# Designing an antibody Fv against ZapA

The target was the Bacteroidales cell division protein ZapA: MDNSQTHMADSNKLVIQLRIGSQMHTISVQRSQEEIYRKAAKLINDKLGRYAQTYPNQTIEKYMSISILDFAVQALQLEQVQNTAPFVASMEALTSEIEDTLKKEDD

The starting antibody Fv was: VH: EVQLQESGPSLVKPSQTLSLTCSVTGDSITSGEWSWIRKFPGNKLEYMGYISSSGYTYYHPSLKSRISITRDTSKNQHYLQLSSVTTEDTATYYCANGFLQYWGEGTLVTVSA VL: DIVLTQSPATLSVTPGDSVSLSCRASQSVFEALHWYQQKSHESPRLLIKYVKHSVSGIPSRFSGSGSGTDFTLSINSVETEDFGMYFCQQDFTDPITFGGGTKLEIK

The site combined a helical surface, including Glu34, Arg38, Lys42, Asp46, Leu48 and Tyr63, with strand residues Gln17, Arg19 and Met24 and a loop at Gly21 and Ser22. Antibody residues are marked VH or VL and numbered sequentially along each chain; unmarked residues belong to ZapA.

All structures and binding outcomes here came from computation, not experiment. Each design was compared with its parent, the best design up to that point.

## Design 1

Arginine in place of VH Glu33 (CDR-H1), with tyrosine in place of VH Ser54 (CDR-H2), was predicted to destabilize the complex severely. The glutamate had formed a salt bridge with Arg38, and the serine had touched Arg31 and hydrogen-bonded to Glu34. The variant could not be placed reliably, so charge repulsion and crowding were only possible explanations.

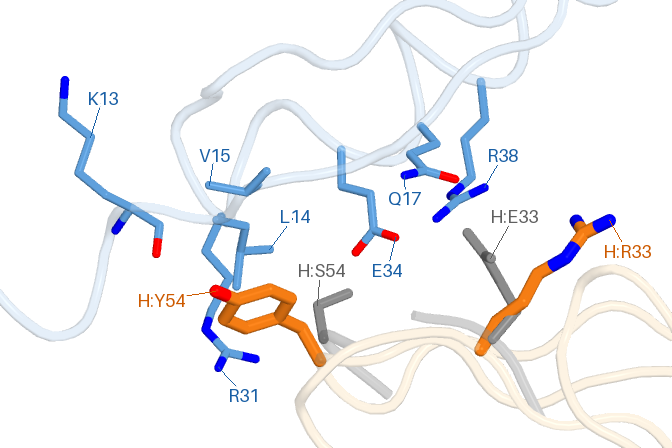
VH Arg33 and VH Tyr54, overlaid on the parent's pose near Arg31, Glu34 and Arg38, with old side chains gray, new ones orange and target residues blue. Throughout, dashed lines are the polar contacts of just the one model drawn; only those that persist from model to model count as bonds in the text.

## Design 2

Arginine in place of VL Thr93 (CDR-L3) was predicted to strengthen binding. Threonine had hydrogen-bonded to Asp46; the longer, positive arginine formed a salt bridge with it and lay against both it and Asn45. These gains apparently outweighed the like charge of nearby Arg50. This design became the parent.

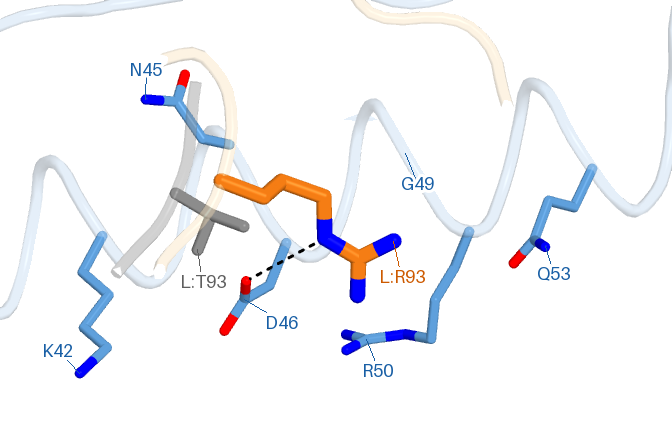
Arginine in place of VL Thr93, with Asn45, Asp46 and Arg50.

## Design 3

Serine in place of VH Phe99 (CDR-H3), with threonine in place of VL Arg93, was predicted to weaken binding greatly. The phenyl ring had rested on Gln17 and Met24, whereas the small, polar serine made no lasting contact. Threonine traded the Asp46 salt bridge for a hydrogen bond. Both losses probably mattered.

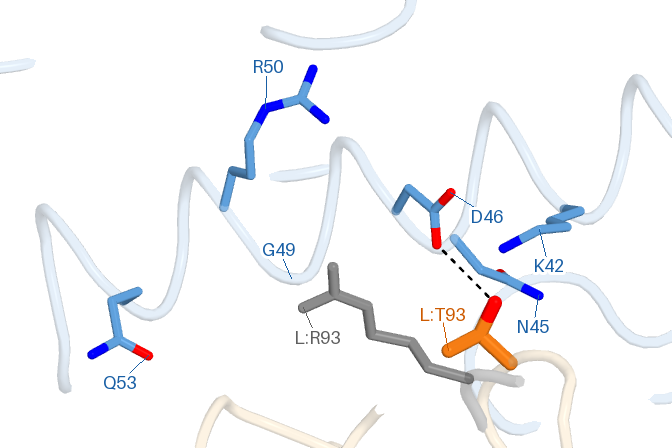
Threonine in place of VL Arg93, with Asn45, Asp46 and Arg50.

## Design 4

With aspartate in place of VH Tyr56 (CDR-H2) and leucine in place of VH Phe99, the prediction was a sharply destabilized complex. Tyrosine had covered Glu35 and Arg38, and phenylalanine Gln17 and Met24. No dependable pose emerged, though an acid beside Glu34 and Glu35 was a plausible liability.

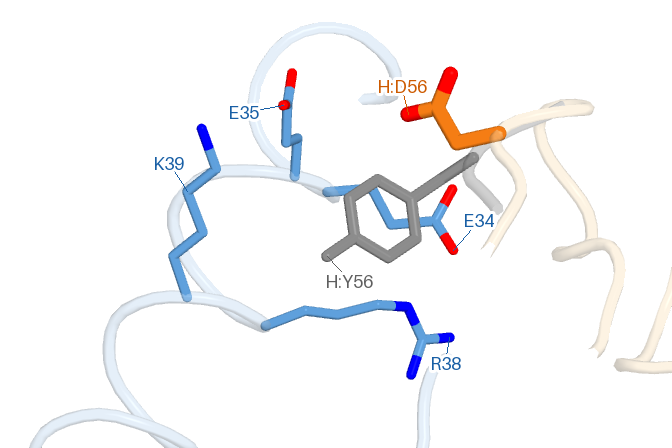
Aspartate in place of VH Tyr56, with Glu34, Glu35 and Arg38.

## Design 5

Glutamate in place of VH Tyr58 (CDR-H2) and glutamine in place of VL Tyr50 (CDR-L2) were together predicted to stabilize the complex. VH Tyr58 had only grazed Lys42, and VL Tyr50 had scarcely reached Ser22 and Met24. Glutamate now formed a salt bridge with Lys42, while glutamine hydrogen-bonded to Arg19 and the Ser22 backbone. VH Tyr56 also gained contact with Glu34.

Underused rings had given way to complementary polar groups, although neither change could be credited separately. Both were carried into the new parent.

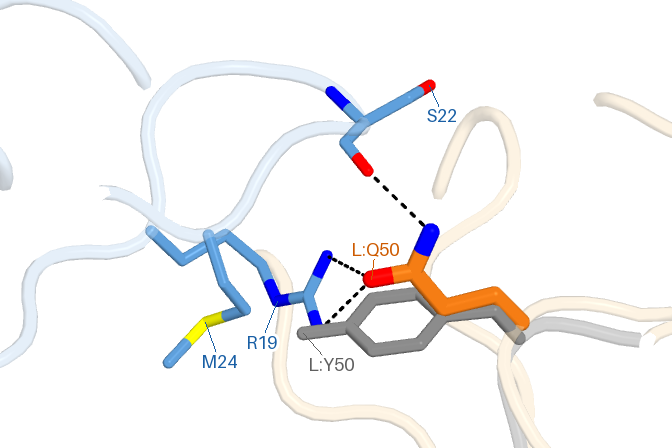
Glutamine in place of VL Tyr50, with Arg19, Ser22 and Met24.

## Design 6

Asparagine in place of VH Phe99, with tyrosine in place of VL Phe30 (CDR-L1), was predicted to weaken binding substantially. Tyrosine preserved the ring's contacts with Leu48, Ile60 and Tyr63 and added a hydrogen bond to the Leu48 backbone. Asparagine, however, lost hold of Gln17 and Met24, and VL Gln50 lost its bond to Arg19. The polar residue at VH 99 was the likelier cause, though burying a hydroxyl may also have cost something.

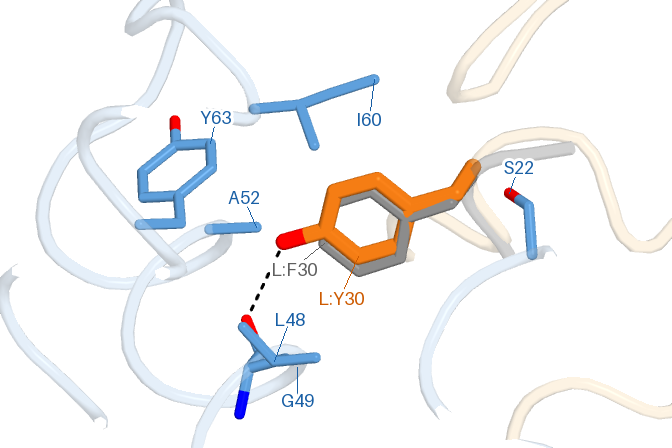
Tyrosine in place of VL Phe30, with Leu48, Ile60 and Tyr63.

## Design 7

Isoleucine in place of VL Phe92 (CDR-L3) was predicted to destabilize the complex. It kept the contacts with Gly21 and Asn45, including its backbone hydrogen bond to the latter, but exchanged Gly49 for Arg19. VL Arg93 drew away from Asn45, while VL Phe30 reached Ala52. A flat ring probably fitted the surface exposed by these glycines better than a branched chain did.

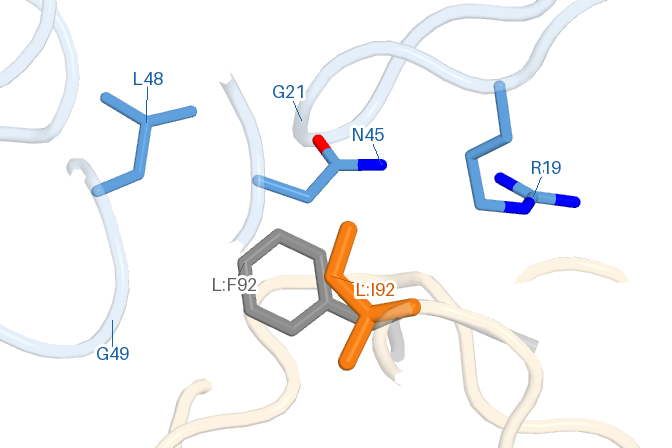
Isoleucine in place of VL Phe92, with Arg19, Gly21, Asn45 and Gly49.

## Design 8

Threonine in place of VL Arg93, this time alone, was predicted to weaken binding. The Asp46 salt bridge became a hydrogen bond, and contact with Asn45 disappeared. VL Glu31 also lost its backbone hydrogen bond to Ser22, and VL Asp91 sat less closely against Arg19. Arginine thus seemed to help seat neighboring residues too, and it was retained.

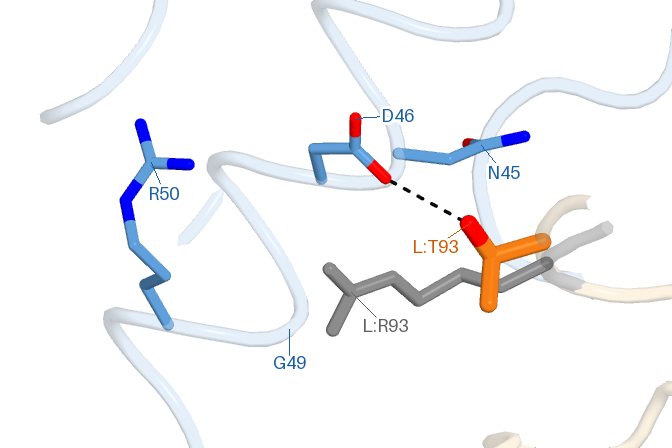
Threonine in place of VL Arg93, with Asn45 and Asp46.

## Design 9

A large predicted weakening of binding followed from threonine in place of VL Asp91 and serine in place of VL Asp94, both in CDR-L3. The aspartates had formed salt bridges with Arg19 and Lys42, respectively. Threonine offered Arg19 only a hydrogen bond, and serine hardly met Lys42. Neutral hydroxyls were apparently poor substitutes for acids facing these positive side chains, though the cost could not be divided between them.

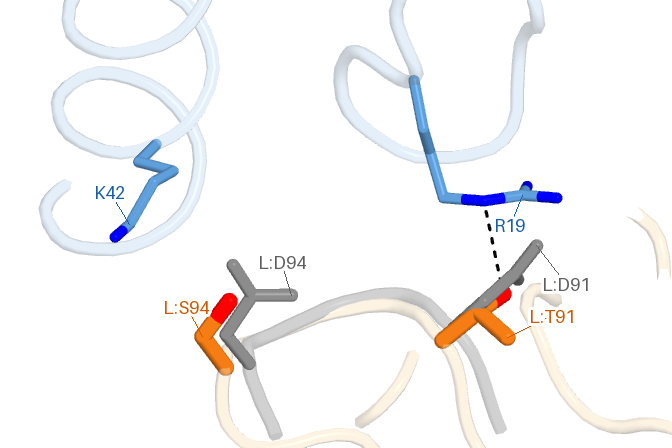
Threonine in place of VL Asp91 and serine in place of VL Asp94, with Arg19 and Lys42.

## Design 10

Valine in place of VL Phe30 and glycine in place of VL Glu31, both in CDR-L1, were predicted to destabilize the complex markedly. Valine touched Gly21 instead of the hydrophobic patch of Leu48, Ile60 and Tyr63. Glycine merely brushed Ser22, without the earlier backbone hydrogen bond. Contacts from VL Ala32 and VL Gln50 to Arg19, and from VL Arg93 to Asn45, also vanished, suggesting that trimming this loop loosened the wider VL interface.

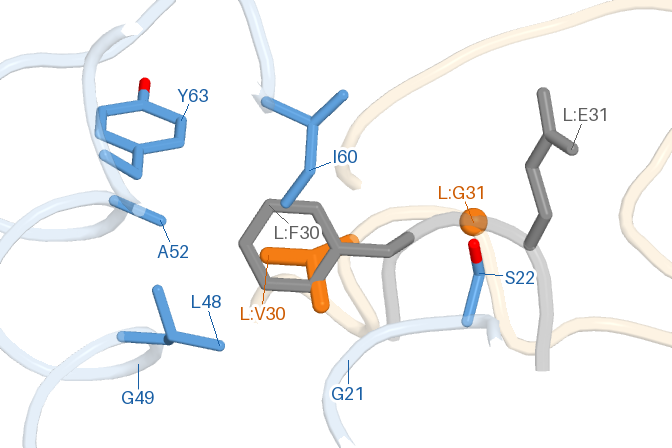
Valine in place of VL Phe30 and glycine in place of VL Glu31, with Gly21, Ser22, Leu48, Ile60 and Tyr63.

## Design 11

Leucine in place of VH Phe99, with tyrosine in place of VL Gln50, was predicted to weaken binding. Leucine left Gln17 and only skimmed Met24. Tyrosine still hydrogen-bonded to Arg19 but not to the Ser22 backbone, and VL Ala32 lost contact with Arg19. Glutamine's flexible amide may have linked strand and loop better, but either change could have been responsible.

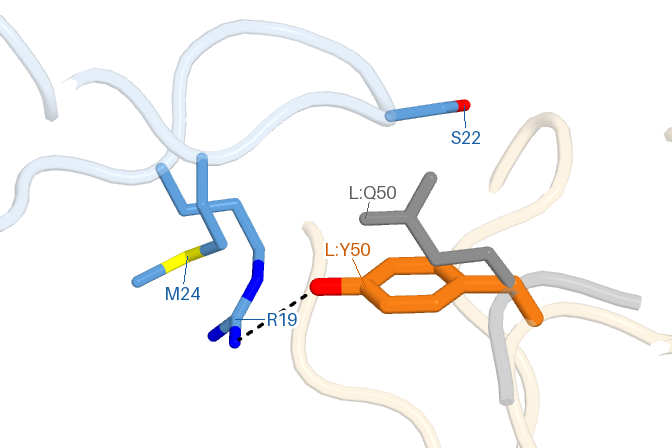
Tyrosine in place of VL Gln50, with Arg19, Ser22 and Met24.

## Design 12

Aspartate in place of VH Glu33, with leucine in place of VH Phe99, was predicted to strengthen binding. The shorter acid kept the Arg38 salt bridge, while leucine touched Gln17 and Met24 more lightly than phenylalanine had. These contacts did not explain the gain, but the result showed that a ring at VH 99 was dispensable in this setting. Both changes passed into the new parent.

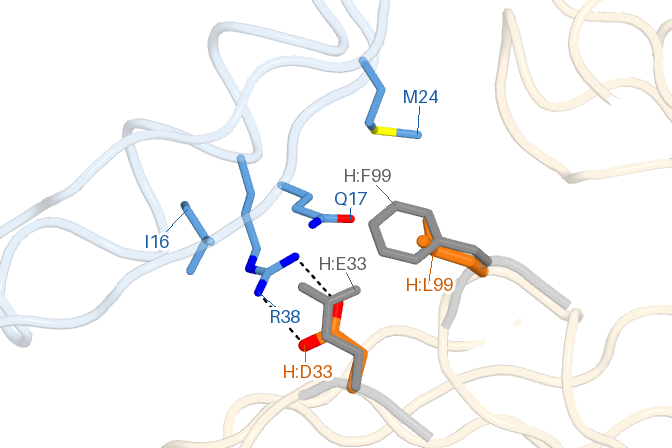
Aspartate in place of VH Glu33 and leucine in place of VH Phe99, with Gln17, Met24 and Arg38.

## Design 13

Aspartate in place of VH Tyr56, with leucine in place of VL Phe30, was predicted to destabilize the complex greatly. A ring spanning Glu34, Glu35 and Arg38 became a negative charge beside Glu34. Leucine kept Leu48 and Tyr63 but missed Ile60. VH Tyr50 lost Arg38, VH Ser54 lost Leu14, and VH Arg71 approached the like-charged Arg31. New contacts from VH Ser53 to the Val15 backbone and from VL Glu31 to Ile60 apparently could not offset the repulsion and lost packing.

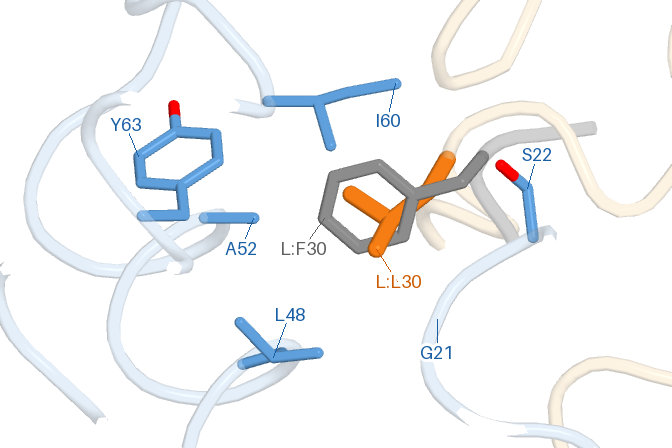
Leucine in place of VL Phe30, with Leu48, Ile60 and Tyr63.

## Design 14

For threonine in place of VL Arg93 combined with glutamate in place of VL Asp94, the prediction was weaker binding. Glutamate preserved the Lys42 salt bridge, and VL Asp91 gained a backbone hydrogen bond to Arg19. Threonine, though, lost Asp46 and only glanced against Asn45. Given design 8, removing the arginine was the likelier cause.

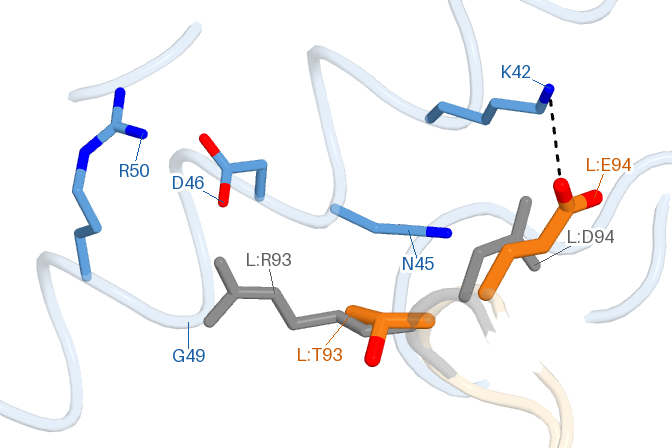
Threonine in place of VL Arg93 and glutamate in place of VL Asp94, with Lys42, Asn45 and Asp46.

## Design 15

Tyrosine in place of VH Ser52 (CDR-H2) was predicted to destabilize the complex. Serine's hydrogen bond to Glu34 gave way to ring contacts with Glu34 and Arg38, while VH Tyr50 lost its packing and hydrogen bond with Arg38. VH Ser54 shifted from Leu14 toward Glu34, and VH Ser53 took up Leu14. The added bulk seemingly displaced useful interactions.

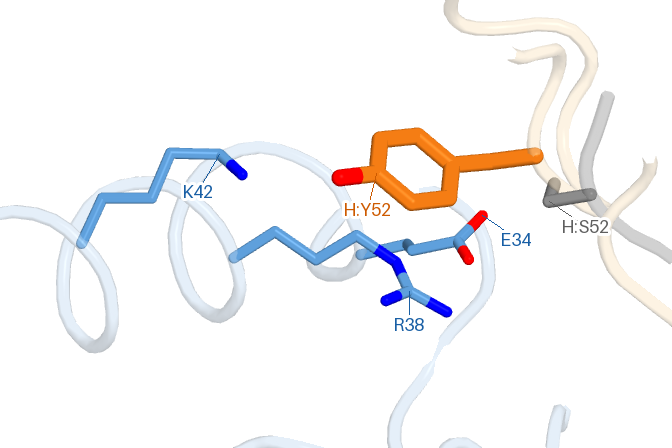
Tyrosine in place of VH Ser52, with Glu34 and Arg38.

## The resulting antibody and its site

The best overall was design 12: VH: EVQLQESGPSLVKPSQTLSLTCSVTGDSITSGDWSWIRKFPGNKLEYMGYISSSGYTEYHPSLKSRISITRDTSKNQHYLQLSSVTTEDTATYYCANGLLQYWGEGTLVTVSA VL: DIVLTQSPATLSVTPGDSVSLSCRASQSVFEALHWYQQKSHESPRLLIKQVKHSVSGIPSRFSGSGSGTDFTLSINSVETEDFGMYFCQQDFRDPITFGGGTKLEIK

It differed from the start by VH Asp33, VH Glu58, VH Leu99, VL Gln50 and VL Arg93. Its interface was modelled with confidence, and its predicted binding was far stronger than the starting antibody's.

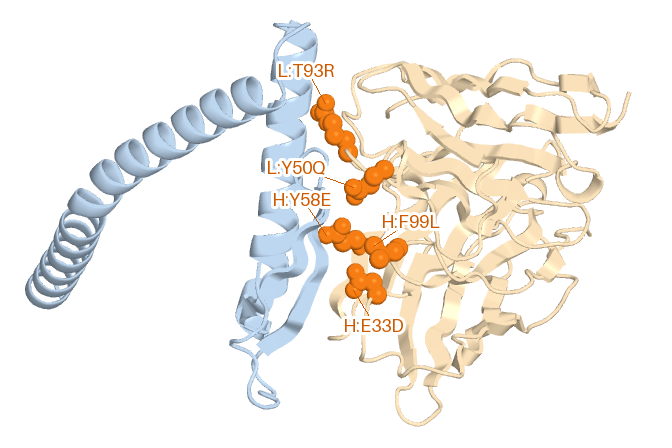
The final complex, with ZapA pale blue, the antibody pale orange and side chains differing from the start as orange spheres.

The predictions favored matched charges: acids at VH 33 for Arg38, VH 58 and VL 94 for Lys42, and VL 91 for Arg19, with arginine at VL 93 for Asp46. They also favored phenylalanine at VL 30 against Leu48, Ile60 and Tyr63, phenylalanine at VL 92 over Gly21 and Gly49, and tyrosine at VH 56 across Glu34, Glu35 and Arg38. Glutamine at VL 50 suited Arg19, and a small serine at VH 52 suited Glu34.

The clearest changes to avoid, each tested alone, were threonine at VL 93, isoleucine at VL 92 and tyrosine at VH 52. Paired changes also argued against a positive charge at VH 33, an acid at VH 56, neutralizing VL 91 and VL 94, shrinking VL 30, and a polar residue instead of a hydrophobic one at VH 99.